Mutating a minibinder against a Frankiaceae recombinase domain

The target is a resolvase/invertase-type recombinase catalytic domain from Frankiaceae: MPQTFYGYISLESDDETEIERLHDLLTAHAQAEGLTLSEILVDRNTPPGRIIRAGLTVILDALLRTEGCGVLIAGPHQFSSIPAVRRTIQREIESLGATVLVIPGTQTTQRFPLPNPA

The starting binder has 63 residues: QISEEEALRELRKMRYNRRFRRAVRRSAKESRRNGGGKKGDRTRYFDAAQVRKLRELFLEMEA

The predicted pose of the binder on its target:
Amino acid sequence: MPQTFYGYISLESDDETEIERLHDLLTAHAQAEGLTLSEILVDRNTPPGRIIRAGLTVILDALLRTEGCGVLIAGPHQFSSIPAVRRTIQREIESLGATVLVIPGTQTTQRFPLPNPA
Amino acid sequence: QISEEEALRELRKMRYNRRFRRAVRRSAKESRRNGGGKKGDRTRYFDAAQVRKLRELFLEMEA
Repeated sequence: MPQTFYGYISLESDDETEIERLHDLLTAHAQAEGLTLSEILVDRNTPPGRIIRAGLTVILDALLRTEGCGVLIAGPHQFSSIPAVRRTIQREIESLGATVLVIPGTQTTQRFPLPNPA
Repeated sequence: QISEEEALRELRKMRYNRRFRRAVRRSAKESRRNGGGKKGDRTRYFDAAQVRKLRELFLEMEA
């Protein structure tokens, strides 16, 4: 199991609140699982069909240079909402010897702050 | 709708283009400095100008 992960965040928009939420989700998961999170790469304003992305390129370049790394994403659609693009990105990452780890679950639960302990 | 073959072709262009990857790495170092707040140097963001320059560079090299 890889001990070092690169976090990846991709959004179609430039929603900084959502980016911070996803960043904190990745960080909390890595901490809870004892994973070393090396860097978190963020691609803003990225249409789901776009393949050439700066953050994704940094990750691919790092994987070409370093063995035994993983890529951590907050959900299955973070690579893309288009299934063909998502599968292709994941397959390419795995072909470089890296593990793709997806944080399980949905984003329907708000963990902090809880609305009211009433 | 982009196919798996088209997506793979695009990804492989990035993989084979060391000049492009080096340019992206350099831009990432600049992003780390610019985003050195509470999230520190662990998180890398790319602004619109950086993305535009990198995309133009990729298209130039592809030709």

The binder's first helix lies against the target's I51, T88 and E92, and its second against A54, T57 and D61. A short binder strand runs alongside the target strand that carries I40 and V42, and a third helix reaches the target's I52.

All structures and binding effects here are predictions, and none has been measured. Each step mutates the working design, meaning the best one so far, and is compared with it.

1. The binder's R15 touches the target's L64 and L96 and forms a salt bridge with E92. Does the R15Y variant lose affinity? No, predicted affinity is about the same, and R15 stays. The tyrosine hydrogen bonds to the target backbone at I51 and R53 and meets I52, L56, T57 and L60, which may just compensate for the arginine's lost contacts.

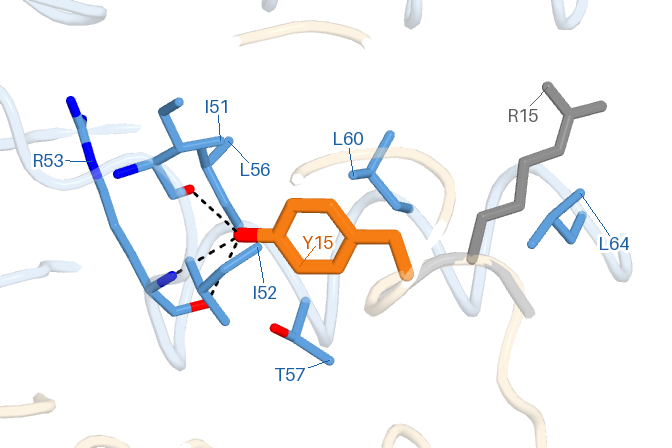
R15Y near target I51, I52, R53 and L60, with the old side chain gray, the new one orange and target residues blue. These views use one predicted model apiece and draw its polar contacts as dashes; only those that persist from model to model count as bonds in the text.

2. The binder's L11 sits among the target's I51, T88, I89 and E92. Can we make L11Y without worrying about losing binding? Yes, binding is predicted to improve, and L11Y joins the working design. Tyrosine keeps those neighbors, reaches L56 and L60, and hydrogen bonds to the backbone of I51. A longer side chain with a polar tip seems to suit this largely hydrophobic pocket.

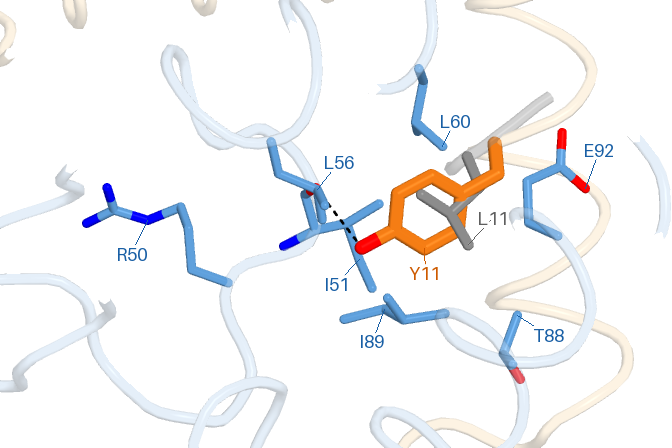
L11Y among target I51, L56, L60, T88, I89 and E92.

3. The binder's R12 only grazes the target's E92. Does R12A reduce how well the binder holds on? Yes, the modelled hold is reduced, so R12 stays. Alanine makes no lasting contact with the target. A positive charge near the acidic E92 may help even when direct contact is slight.

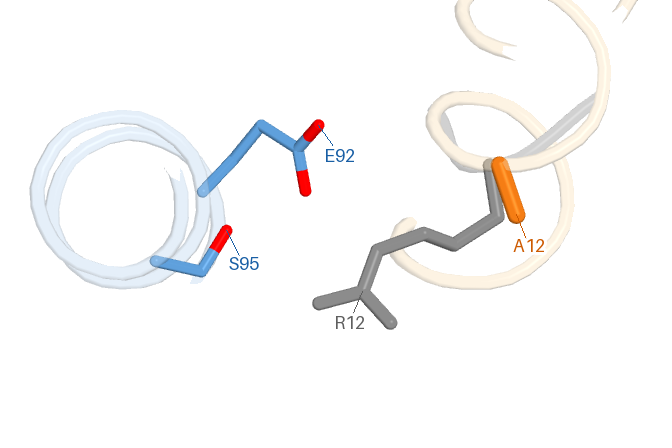
R12A near target E92 and S95.

4. The binder's A7 rests against the target's T88. Does the A7M variant lose affinity? No, it gains predicted affinity and becomes the working design. Methionine stretches across the target's I51, A84, V85 and T88, probably covering nonpolar surface that alanine is too short to reach.

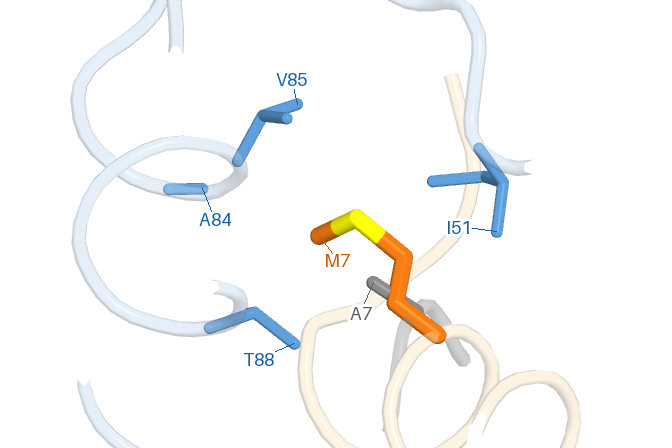
A7M with target I51, A84, V85 and T88.

5. In the third helix, the binder's V51 brushes the target's R50 and A54. Can we make V51S without sacrificing binding? Yes, computed binding improves, and we keep it. Serine hydrogen bonds to the backbone of target A54, and the binder's F46 gains backbone hydrogen bonds with target V42 and R44. The small polar side chain may let the neighboring strand settle more closely.

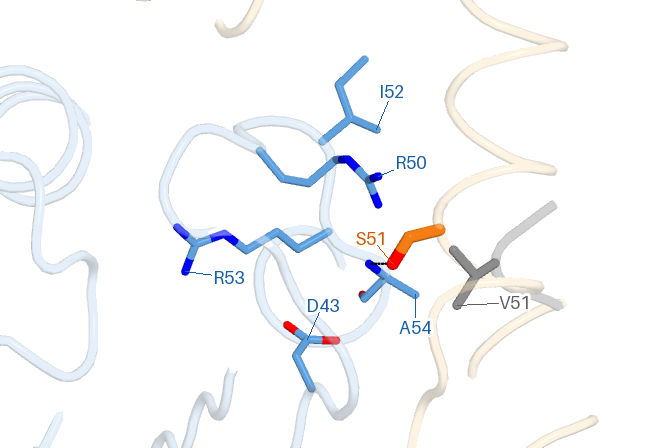
V51S near target R50, I52, R53 and A54.

6. On the binder's strand, Y45 lies against the target's V42 and R44. Might Y45Q loosen the hold? No, the predicted hold is essentially unaffected, and the working design keeps Y45. Glutamine touches the same residues, suggesting that this contact does not require an aromatic ring.

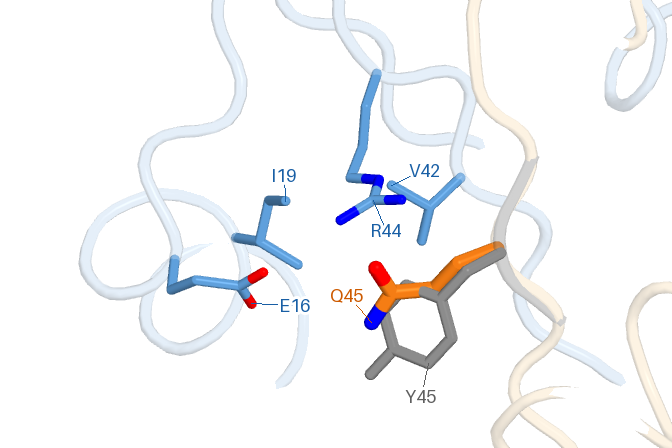
Y45Q beside target I19, V42 and R44.

7. The binder's T43 hydrogen bonds to the target's H23 and touches I40. Does the T43V variant lose affinity? No, modelled affinity is preserved, though with no gain T43 stays. Valine has a similar shape but no hydroxyl, and only skims the target's H23, I40 and V42. The lost hydrogen bond apparently contributes little.

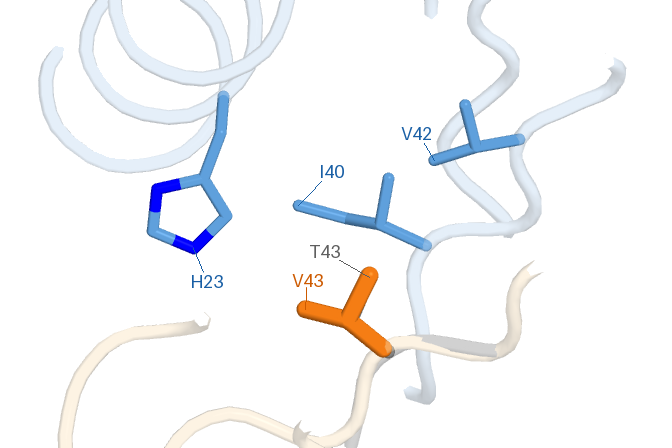
T43V with target H23, I40 and V42.

8. The binder's R42 forms a salt bridge with the target's E39 and a backbone hydrogen bond with I40. Can we make R42S without giving up binding? Yes, binding is expected to hold steady, and the working design is unchanged. Serine drops the salt bridge but keeps the backbone bond, which may be what matters here.

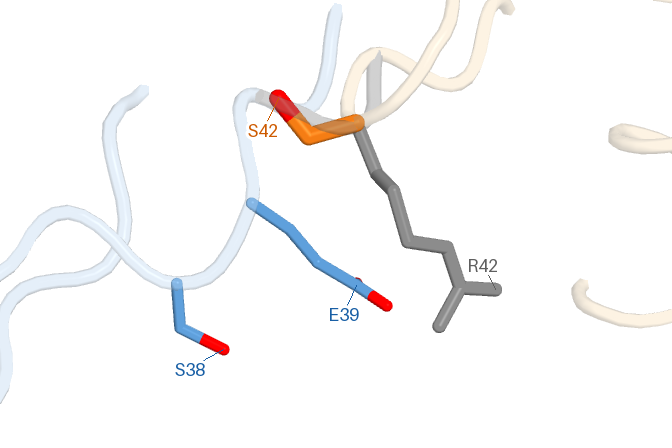
R42S near target S38 and E39.

9. In the second helix, the binder's F20 makes only light contact with the target's I52 and T57. Does F20M weaken the hold? Yes, the predicted hold is greatly reduced, so F20 stays. Methionine finds no steady partner on the target. Such light contacts do not explain so large a loss, though the rigid ring may help support the binder's helices.

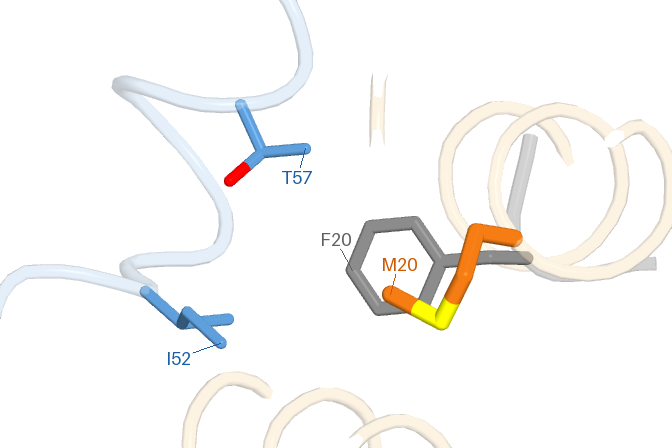
F20M near target I52 and T57.

10. The binder's Y11 hydrogen bonds to the backbone of target I51 and nestles against L60, T88, I89 and E92. Does the reversal Y11L lose affinity? Yes, predicted affinity falls sharply, and Y11 stays. Leucine still touches I51, T88 and E92 but loses the hydrogen bond, L60 and I89. As in step 2, the tyrosine's reach and hydroxyl are the likely difference.

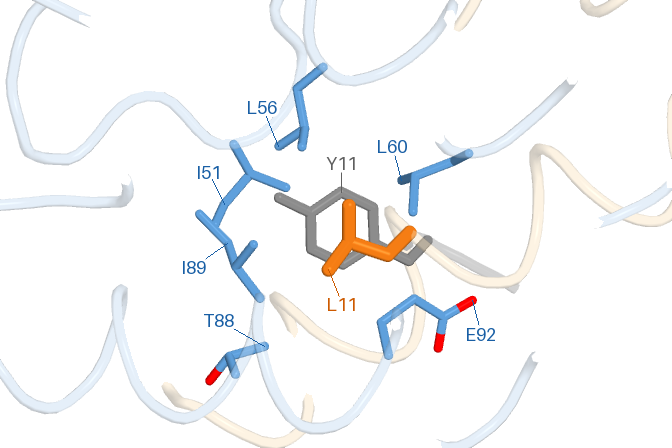
Y11L among target I51, L60, T88, I89 and E92.

11. We return to the binder's R42, with its salt bridge to target E39 and backbone bond to I40. Can we make R42H without losing binding? Yes, computed binding stays about level, and R42 remains. Histidine, like serine, keeps only the backbone bond, again suggesting that the salt bridge is dispensable.

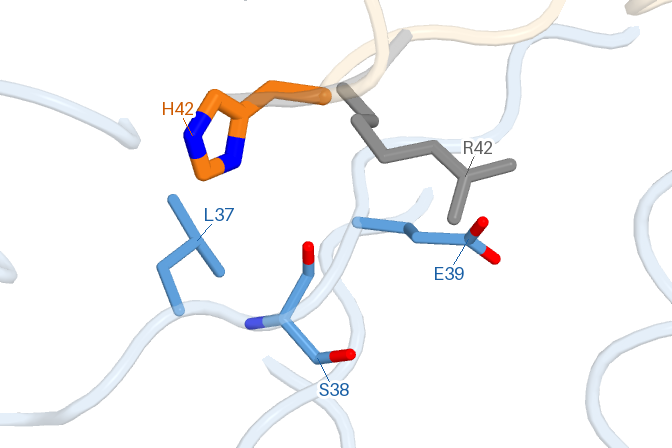
R42H beside target L37, S38 and E39.

12. The binder's K39 sits in a loop with no lasting target contact. Would K39Y reduce the hold? No, the modelled hold is much the same, and the mutation is not carried forward. Tyrosine reaches the target's E20 and H23, but leaning on these polar residues from a probably flexible loop seems to add little.

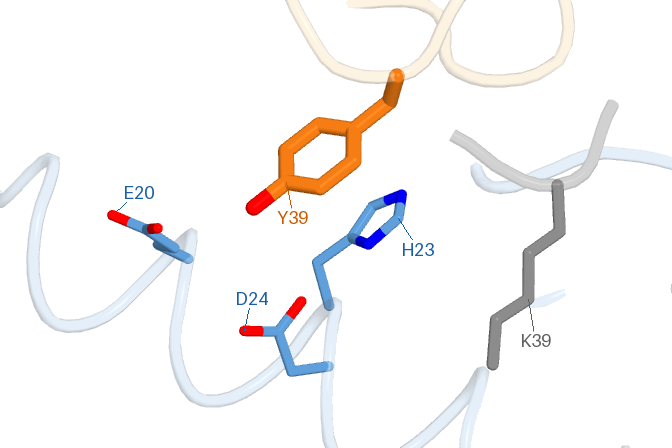
K39Y near target E20, H23 and D24, with the old binder laid onto the new pose.

13. The binder's L8 lies against the target's T88, R91 and E92. Does the L8G variant lose affinity? No, predicted affinity is preserved, and the working design keeps L8. Glycine retains only a faint contact with T88. The leucine's contacts with these polar side chains may be worth less than they appear.

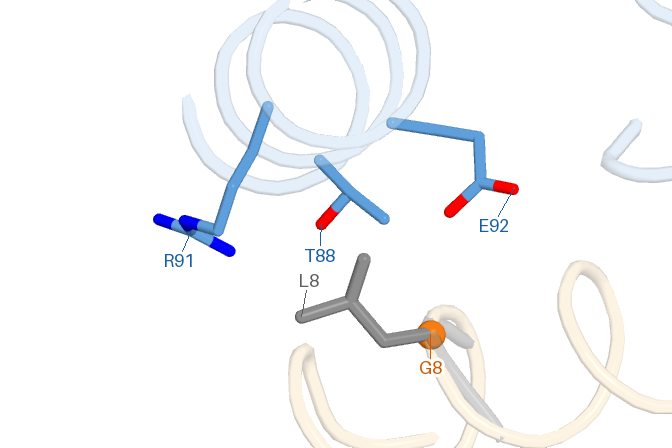
L8G with target T88, R91 and E92.

14. The binder's Y45 still rests on the target's V42 and R44. Can we make Y45F without a cost in binding? Yes, binding is expected to hold steady, and Y45 stays. Phenylalanine touches the same residues, so the hydroxyl appears unnecessary, consistent with the tolerance seen in step 6.

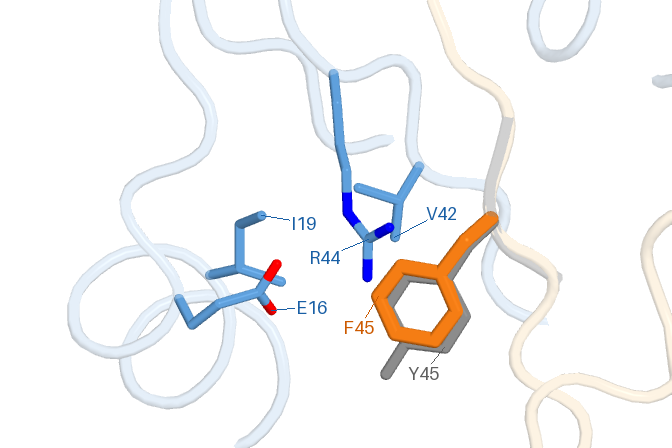
Y45F beside target I19, V42 and R44.

15. The binder's Q1 has no steady target contact, its A28 touches target V58, and its Y45 touches target V42 and R44. Do Q1M, A28G and Y45Q together reduce the hold? Yes, the predicted hold is reduced, and none is kept. M1 reaches target I82 and V85, G28 almost loses V58, and Q45 stays against V42 while hydrogen bonding to target R44. Y45Q alone was neutral, so suspicion falls on the other mutations or the combination. Glycine can destabilize a helix, but this step does not isolate its effect.

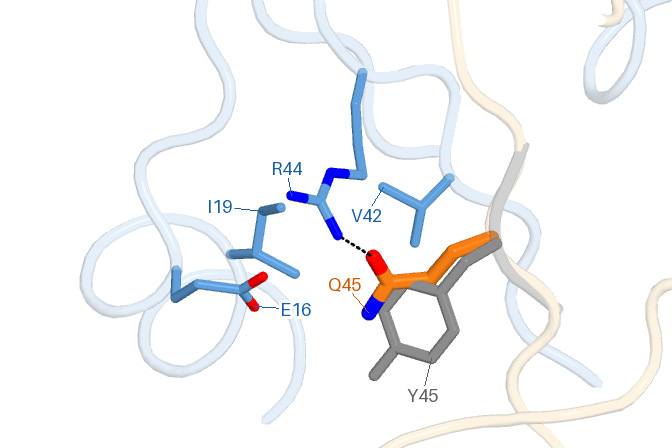
Y45Q, one of this step's mutations, beside target V42 and R44.

16. The binder's E4 touches the target's A84 and forms salt bridges with R87 and R91. Does the E4Y variant lose affinity? Yes, the computed loss is large, and E4 stays. Tyrosine touches only T88, and the binder's M7 loses contact with target A84 and V85. The negative charge probably anchors this end of the helix to the target's arginines.

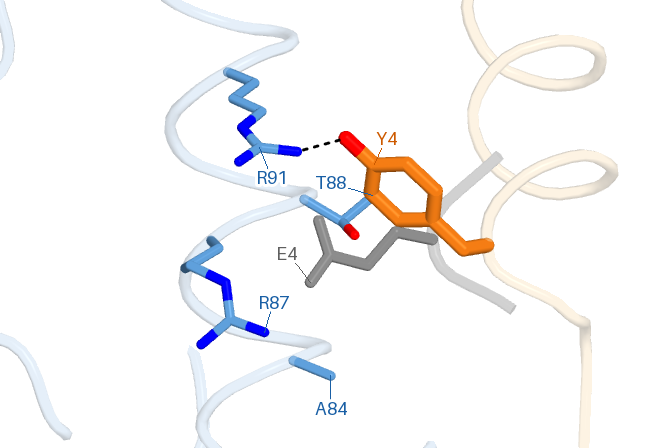
E4Y near target A84, R87, T88 and R91.

17. Once more we take the binder's R42, which pairs with target E39 and bonds to the backbone of I40. Can we make R42I without losing binding? Yes, predicted binding holds steady, and R42 remains. Isoleucine keeps the backbone bond and lies along target L37, S38, E39 and I40. Very different side chains fare alike here, which points to the backbone as the useful part.

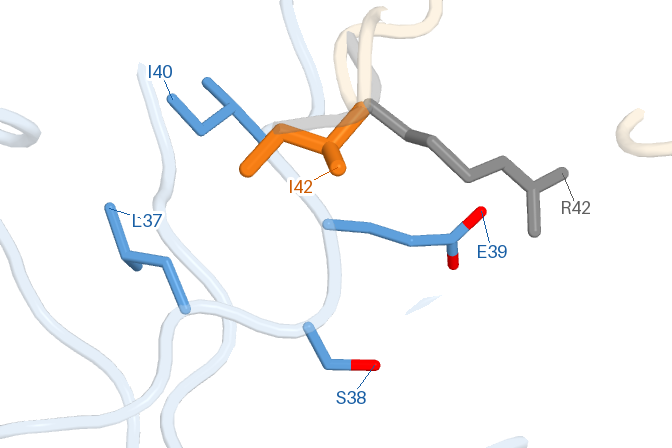
R42I along target L37, S38, E39 and I40.

18. The binder's K39 has no lasting target contact, and its R55 touches target I52. Its R44 forms a salt bridge with target E39, touches L41, and makes backbone hydrogen bonds with I40 and V42. Do K39G, R44V and R55E together reduce the hold? No, the modelled hold becomes firmer, and all three are kept. G39 stays clear of the target, E55 still touches I52, and V44 keeps the backbone bonds and L41, while the binder's R32 now pairs with target E39. Valine suits strands, and glutamate may be more welcome near target R50, but no single mutation can be credited.

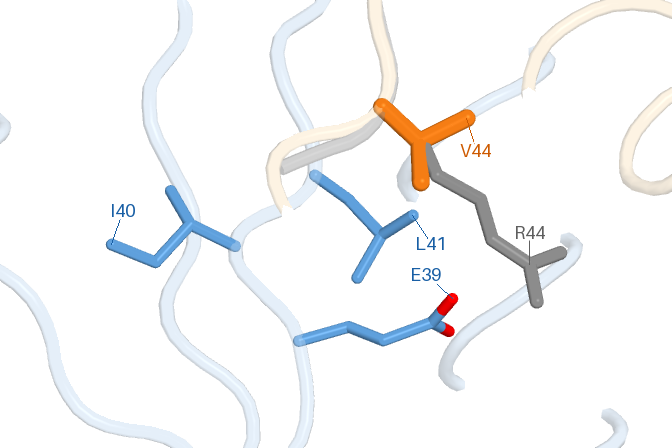
R44V, one of this step's mutations, with target E39, I40 and L41.

The best design carries A7M, L11Y, K39G, R44V, V51S and R55E, and is predicted to bind far better than the start, with a confidently modelled interface: QISEEEMLREYRKMRYNRRFRRAVRRSAKESRRNGGGKGGDRTVYFDAAQSRKLEELFLEMEA

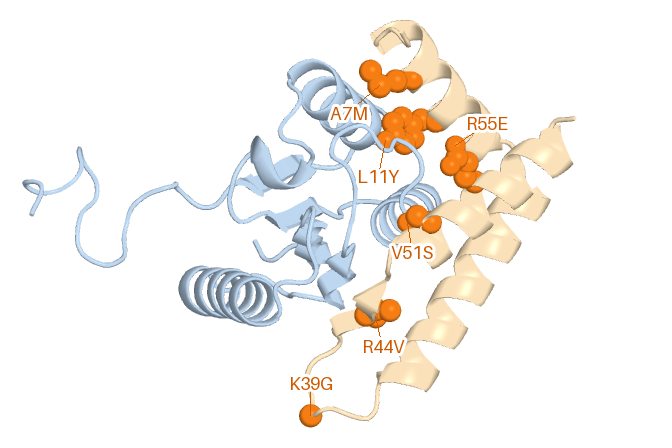
The final complex, with the target pale blue, the binder pale orange and side chains that differ from the start as orange spheres.

What does this target want from a binder? On the first helix, the predictions favor an acid at position 4 facing target R87 and R91, and a long nonpolar side chain at 7 covering I51, A84 and V85. They favor tyrosine at 11, reaching into the pocket by target L60 and I89 while bonding to the backbone of I51, and arginine at 12 near E92. Elsewhere they favor phenylalanine at 20 and a small hydrogen-bonding residue at 51, beside target A54.

Along the strand, the predictions favor keeping the backbone paired with target I40, V42 and R44, while the side chains at binder positions 42, 43 and 45 tolerate the changes tried. Positions 8 and 15 also show some freedom. G39, V44 and E55 are supported only as a set.

The predictions argue against replacing the binder's E4 with tyrosine, shrinking Y11 to leucine, trimming R12 to alanine, exchanging F20 for methionine, or combining Q1M, A28G and Y45Q. They also caution against judging by contacts alone, since a residue that hardly meets the target can matter greatly, and new contacts can bring no gain.